Mutating a minibinder against a gliding motility-associated protein

The target is a gliding motility-associated C-terminal domain-containing protein from Bacteroidota.

Target sequence: MIQNETEETEIRQPTFSIPNIFTPNGDNINDFFVIEQIPDIESSHLYIYNLSGRVLYEKMNYKNDWNGNHLPDGVYLYIYKFIYKGNEFIRKGTLTIKRR

Starting binder sequence: GSESSFGLSAFDAEEFADLLHDYLASLVNEDEREIIRKIKELVRARFMAGRENREEIRRELNELIDRLRERGGNPKLIDILEVFRRN

This is the structural model for those sequences.
């Protein structure tokens, strides 16, 4: 039995890119909100809010296929919760929708 | 309770309030930081206290908006406070 990999160690939040802007204007350039996919994310839940706290979009196991649902240009907030190697983490930030 | 597995409630007032505060803090000068703290308190109060404090929260929002306008404050901040007041 191999024991040298069974010692419990702290799992740290992984590094990956979540953009703060995209341009869903139908020109096939940055038309979707794309979160960098990395290995070992077991599940995720994405929330998009307006600035008053209303949830405008949510998705379990987000597939990089959200085009903004014709939301007006402006600043929104995202919360991205995910399970990575058995541990729960949260990324959050602003998201600007800007169609020229 | 406070025992959400994974923490995925449809609305998480604490996470939202922290996120909004961080965004607003990025827009303001040192002079406006007290107003940003006040907004965070109002966001938490609005979602944790239910409806019984709605009129008081609206009154405090009006005071913040008036104060910002007198100082020539950040127009984005004023717009955001207006959204909270209407909701």
């Amino acid at each position: 039995m191999i024991q040298n990999e069974t010692e419990e160690t702290e799992i740290r939040q992984p590094t990956f890119s979540i953009p703060n802007i995209f341009t869903p204007n139908g020109d096939n350039i940055n038309d979707f909100f794309v979160i960098e996919q990395i290995p070992d994310i077991e599940s995720s839940h994405l929330y998009i809010y307006n600035l008053s706290g209303r949830v405008l979009y949510e998705k379990m196991n987000y597939k990089n296929d959200w085009n903004g649902n014709h939301l007006p240009d402006g600043v929104y907030l995202y919360i991205y919760k995910f399970i990575y190697k058995g541990n729960e983490f949260i990324r959050k930030g602003t998201l600007t929708i800007k169609r020229r | 309770g406070s025992e959400s597995s994974f923490g995925l409630s449809a609305f998480d007032a604490e996470e939202f309030a922290d996120l909004l505060h961080d965004y607003l803090a990025s827009l303001v000068n040192e002079d406006e930081r007290e107003i940003i703290r006040k907004i965070k308190e109002l966001v938490r109060a609005r979602f944790m206290a239910g409806r019984e404090n709605r009129e008081e929260i609206r009154r405090e929002l009006n005071e913040l908006i008036d104060r910002l306008r007198e100082r020539g404050g950040n127009p984005k901040l004023i717009d955001i406070l207006e959204v909270f007041r209407r909701n």

Every structure and binding effect described here is computed, and none is measured.

Step 1 makes G7T and F84L in the binder. G7, in the N-terminal loop, only grazes target E88, while F84, in helix 4, rests on target S52. The thing to know about this pair is that it leaves the predicted interaction about where it was, so neither mutation is kept. T7 brushes target Y47, K81 and E88, and L84 brushes target L51 and S52. The ring at 84 may contribute little at this stage.

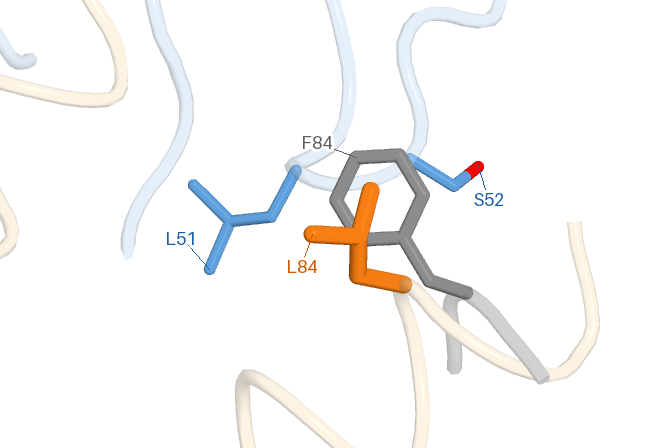
F84L beside target L51 and S52, with the old side chain gray, the new one orange and target residues blue. Here and below, any dashes link polar atoms that lie close in one sampled model; the discussion ignores those that don't recur across predictions.

Step 2 changes two binder loop residues, S9V and N87H. S9 makes a backbone hydrogen bond to target Y47, and N87 lies against target S52 and hydrogen-bonds to R54. Introduced into the binder, the mutations give a lower predicted affinity and are dropped. The variant cannot be placed reliably on the target. Lost hydrogen bonding is a possible cause, but neither mutation can be singled out.

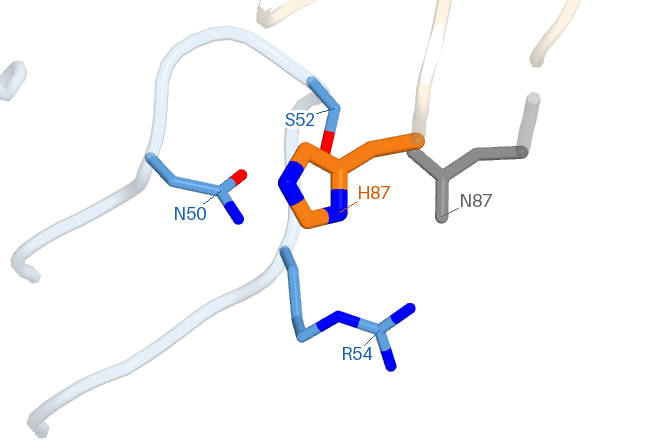
N87H with target N50, S52 and R54.

Step 3 tries F6D and L8I in the binder's N-terminal loop. F6 skims target H45, K81, F82 and I83, and L8 leans on K81. Set against the running best, the variant is about equal in modelled binding and is not kept. D6 grazes target S43, S44, H45 and M60, and I8 settles against S43, S44, H45, K81 and I83. Binder S9 and A10 gain hydrogen bonds to target E88 and K81 respectively, while binder E15 loses its salt bridge to target K92. Gains and losses may cancel.

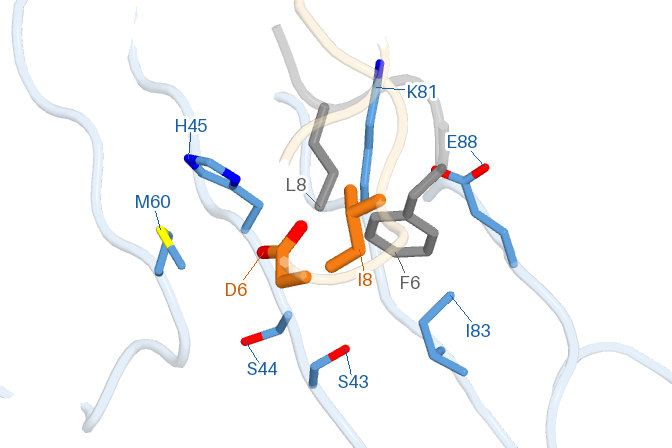
L8I and F6D near target S43, S44, H45, M60, K81, I83 and E88, with the old binder laid onto the new pose.

Step 4 puts A10L and E15D into helix 1. A10 lightly touches target Y47 and E58, and E15 forms a salt bridge with target K92. If these mutations were made, binding would probably be little changed, so the running best stands. L10 makes a backbone hydrogen bond to target K81, and D15 pairs with that lysine and contacts target I90. The shorter acid seems to trade one salt bridge for another.

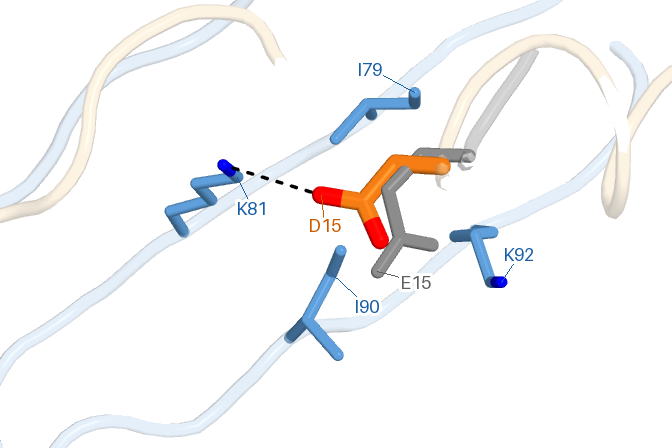
E15D with target I79, K81, I90 and K92.

Step 5 tests A10S and F11N in the same helix. A10 sits at the edge of target Y47 and E58, and F11 lies against target Y49. For the binder carrying both, predicted association is on par with the running best, and the pair is set aside. Neither new residue holds a contact with the target, which suggests that the F11 ring is dispensable here.

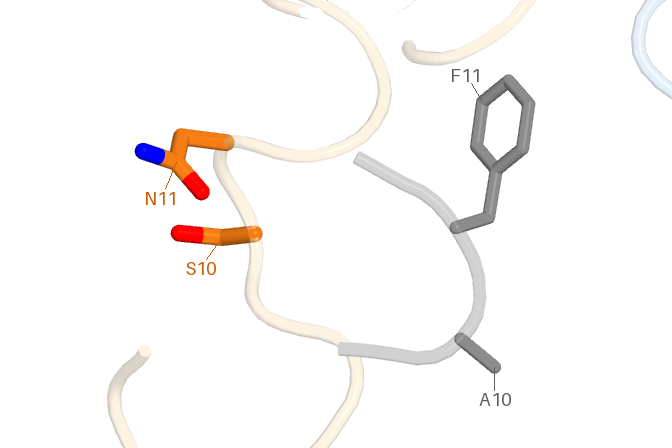
F11N and A10S, with the old binder laid onto the new pose and no target residue near enough to draw.

Step 6 is F6E alone, replacing the ring that skims target H45, K81, F82 and I83. This mutation is predicted to leave the interaction essentially alone, and it is not kept. E6 only brushes target S43, so one loose contact appears to replace another.

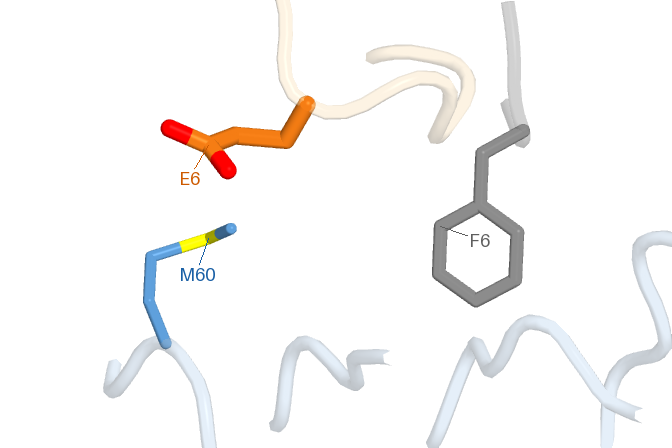
F6E and target M60, with the old binder laid onto the new pose.

Step 7 removes two acids from helix 1 with D12N and E15I. D12 forms a salt bridge with target K81, and E15 with target K92. Together the mutations give an improved predicted affinity, and the variant becomes the running best. N12 rests on target Y47 and hydrogen-bonds to Y49 and K81. I15 covers target I79, a contact that binder L19 gives up. An amide can both donate and accept hydrogen bonds, and isoleucine adds nonpolar surface, which may suit these target strands better than exposed charge pairs do. The credit belongs to the two mutations jointly.

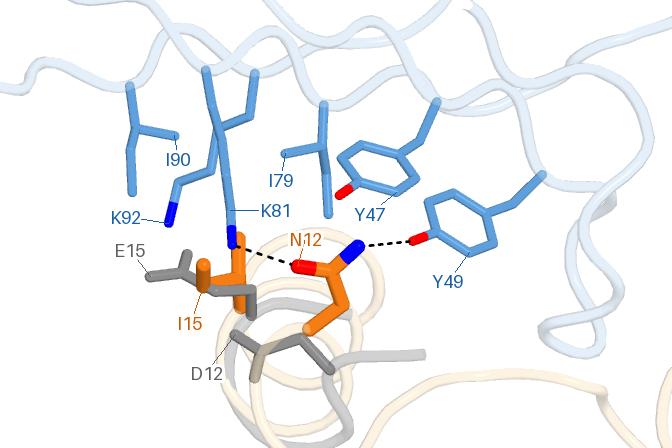
E15I and D12N with target Y47, Y49, I79, K81, I90 and K92.

Step 8 makes L20N in helix 1, where the leucine sits against target L77. Set against the running best, the variant is far inferior in predicted binding, and L20 stays. No dependable bound arrangement emerges. A polar amide in a leucine-to-leucine contact would probably shed water without finding hydrogen-bond partners in return.

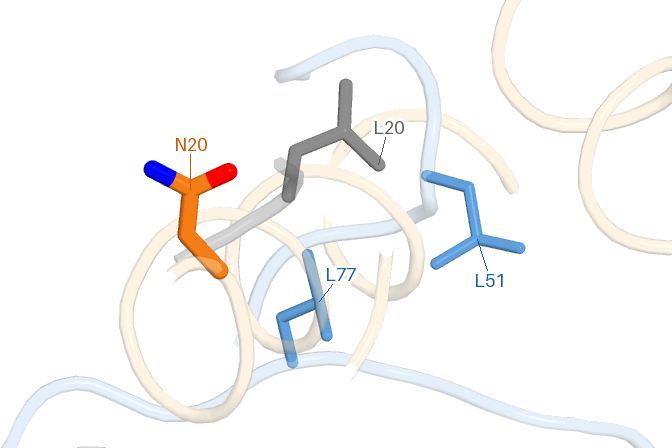
L20N near target L51 and L77, with the variant laid onto the earlier design's pose.

Step 9 tries G7Q. In the running best, this loop glycine now grazes target V55. If G7Q were made, binding would probably be unaffected, so glycine remains. Q7 makes only glancing contact with target V55 and E58, apparently too little to matter.

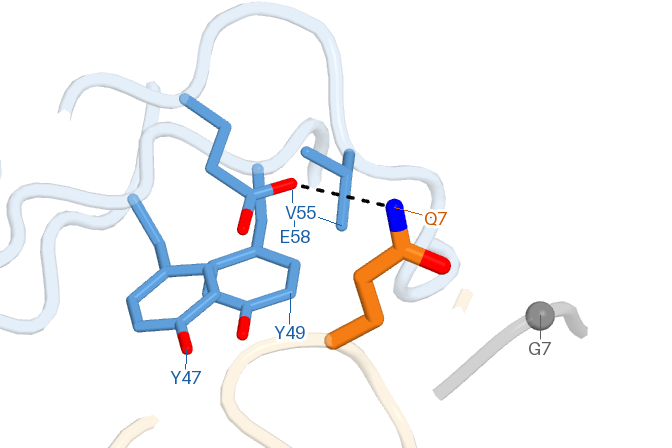
G7Q near target Y47, Y49, V55 and E58, with the old binder laid onto the new pose.

Step 10 makes L8V in the loop, where L8 now leans on target Y49. For the binder carrying it, computed association is favored over the running best, and the mutation is carried forward. V8 keeps Y49, adds target G53 and forms a backbone-to-backbone hydrogen bond with that glycine. Elsewhere, binder D18 gains a salt bridge to target K92, and binder F16 loses its packing against target S52. The shorter, beta-branched valine likely favors an extended backbone and lets the two chains draw closer.

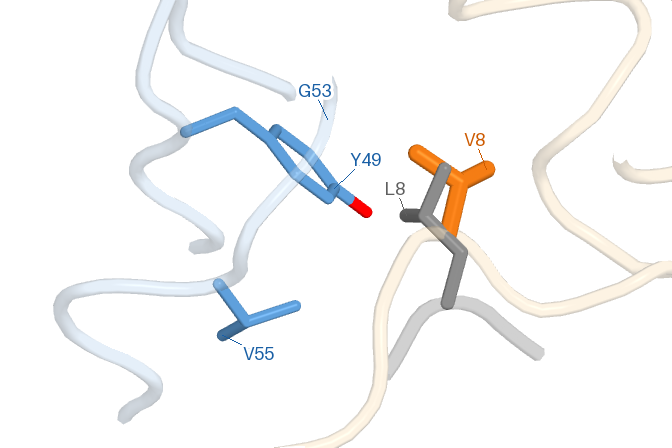
L8V with target Y49, G53 and V55.

Step 11 combines F6R and I80T. F6 now brushes target V55, and I80, in helix 4, rests on target L51. The thing to know about this pair is that it weakens the predicted interaction, so it is dropped. R6 makes a backbone-to-backbone hydrogen bond with V55, and T80 still meets L51. Binder V83 gains packing against target S52, while the D18 bridge to target K92 disappears. Threonine may be a poorer partner for leucine, though the two mutations are not separated here.

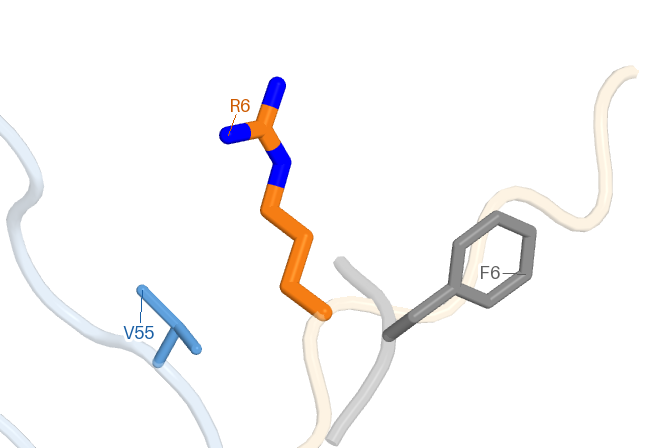
F6R with target V55.

Step 12 makes I15Y and F47L. I15 lies against target I79 and I90, and F47, in helix 2, skims target S52 and G53. Introduced into the binder, the pair compromises the modelled affinity and is not kept. Y15 contacts target K81, I90 and K92 but no longer packs against I79, and L47 has no lasting contact. Binder D18 loses target K92, and binder N87 loses target S52. Tyrosine may be too bulky to sit over I79, or the missing ring at 47 may matter.

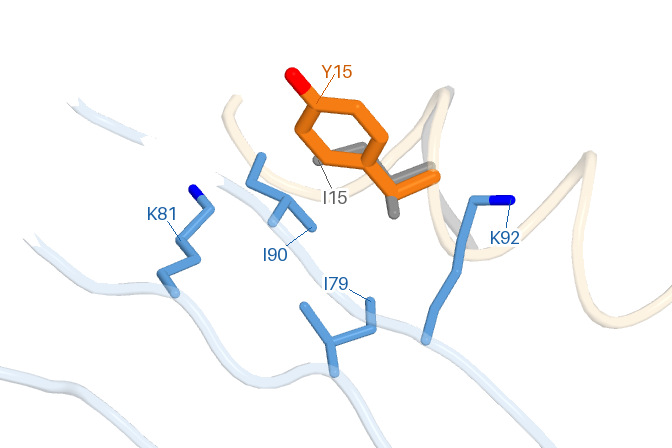
I15Y with target I79, K81, I90 and K92.

Step 13 pairs G7T with I80T. G7 grazes target G53, R54 and V55, and I80 rests on target L51. Compared with the running best, the variant is inferior in predicted binding and is discarded. Both threonines keep the same neighbors, and the D18 bridge to target K92 is lost again. I80T is shared with step 11, which makes it a suspect, but the local contacts do not explain the decline.

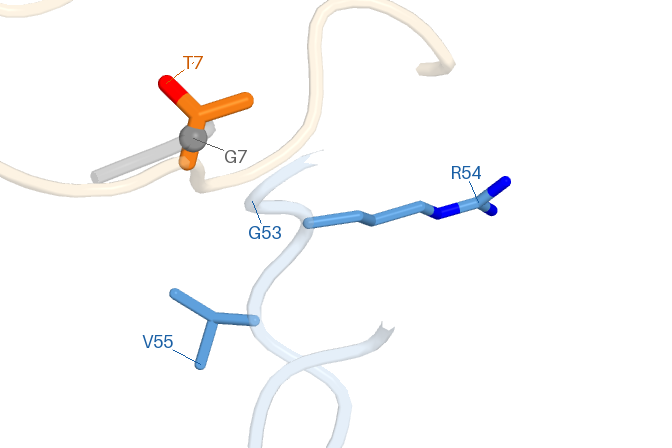
G7T with target G53, R54 and V55.

Step 14 combines F6R with V83G. F6 lightly touches target V55, and V83, in helix 4, lightly touches target S52. If both mutations were made, binding would probably be improved, and this variant becomes the running best. R6 lies against V55, hydrogen-bonds to it backbone to backbone and forms a salt bridge with target E58, while G83 still just reaches S52. The new bridge, absent in step 11, plausibly helps anchor the loop, although V83G may share the credit. Binder N87 loses target S52 and binder D18 loses target K92, so the D18 bridge seems unnecessary.

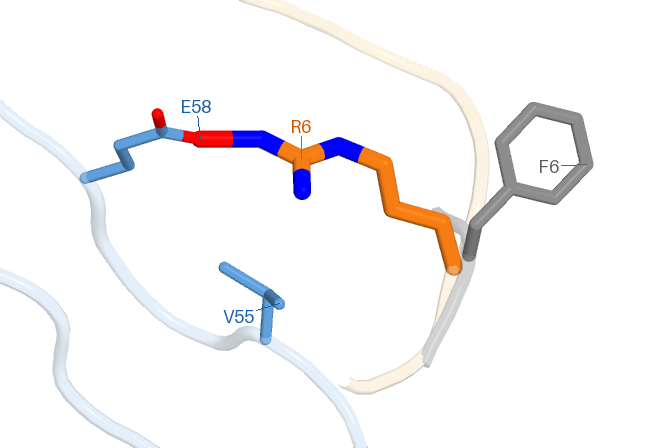
F6R with target V55 and E58.

Step 15 makes R67Y and I80T. R67, in helix 3, has no consistent target contact, and I80 sits against target L51. For the binder carrying both, predicted association is on par with the running best, which stays. Y67 also stays off the interface, and T80 only brushes target L51 and S52. The contacts do not show why threonine is tolerated here, and any cost may depend on the surrounding sequence.

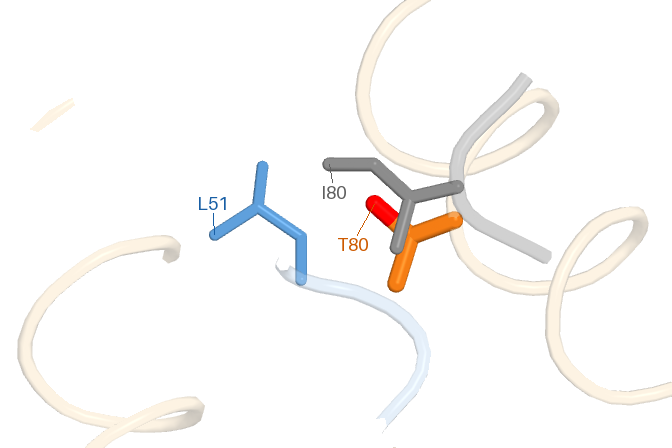
I80T with target L51.

Step 16 tries F11D and I80L. F11 now only grazes target K81, and I80 rests on target L51. This pair is predicted to weaken the interaction and is dropped. D11 still grazes K81 and L80 still meets L51, so the contacts offer no explanation. Aspartate may destabilize helix 1, or leucine's different shape may fit less well.

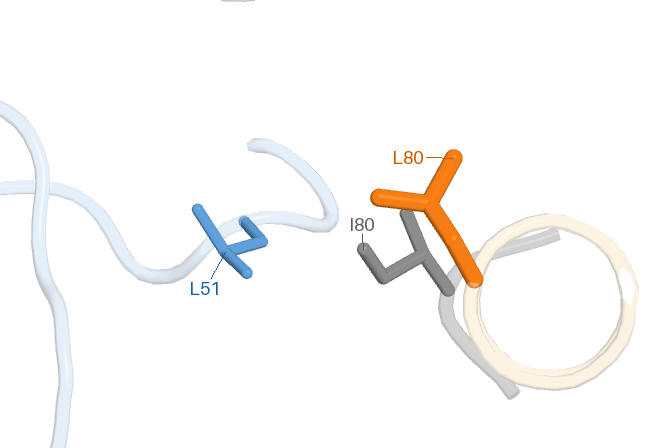
I80L with target L51.

The overall best is the design from step 14, carrying F6R, L8V, D12N, E15I and V83G. It is predicted to bind far better than the starting design, and its interface is modelled with confidence.

Final binder sequence: GSESSRGVSAFNAEIFADLLHDYLASLVNEDEREIIRKIKELVRARFMAGRENREEIRRELNELIDRLRERGGNPKLIDILEGFRRN

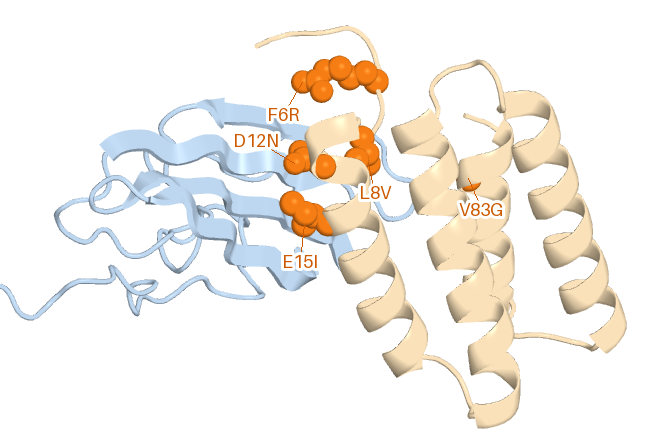
The whole final complex, with the target pale blue, the binder pale orange and side chains that differ from the start as orange spheres.

The predictions favor a mostly nonpolar helix face laid across the target's strands. Binder F16, L19 and L20 gather around target L77, and binder Y23 covers target L51, V75 and T94. Beside them, the favored combination is a neutral amide at binder position 12, hydrogen-bonding to target Y49 and K81, and a branched aliphatic residue at 15, over target I79 and I90. Binder F47, I80 and F84 add hydrophobic cover along the target's L51 to G53 loop.

In the binder's N-terminal loop, the predictions favor backbone pairing with target G53 and V55, with a compact valine at 8 and, alongside V83G, an arginine at 6 that reaches target E58. Salt bridges to the target's lysines appear expendable. The clearest thing to avoid is a polar residue such as asparagine at binder position 20. A large aromatic at 15 and replacements for I80 also call for caution, though that evidence comes only from paired mutations.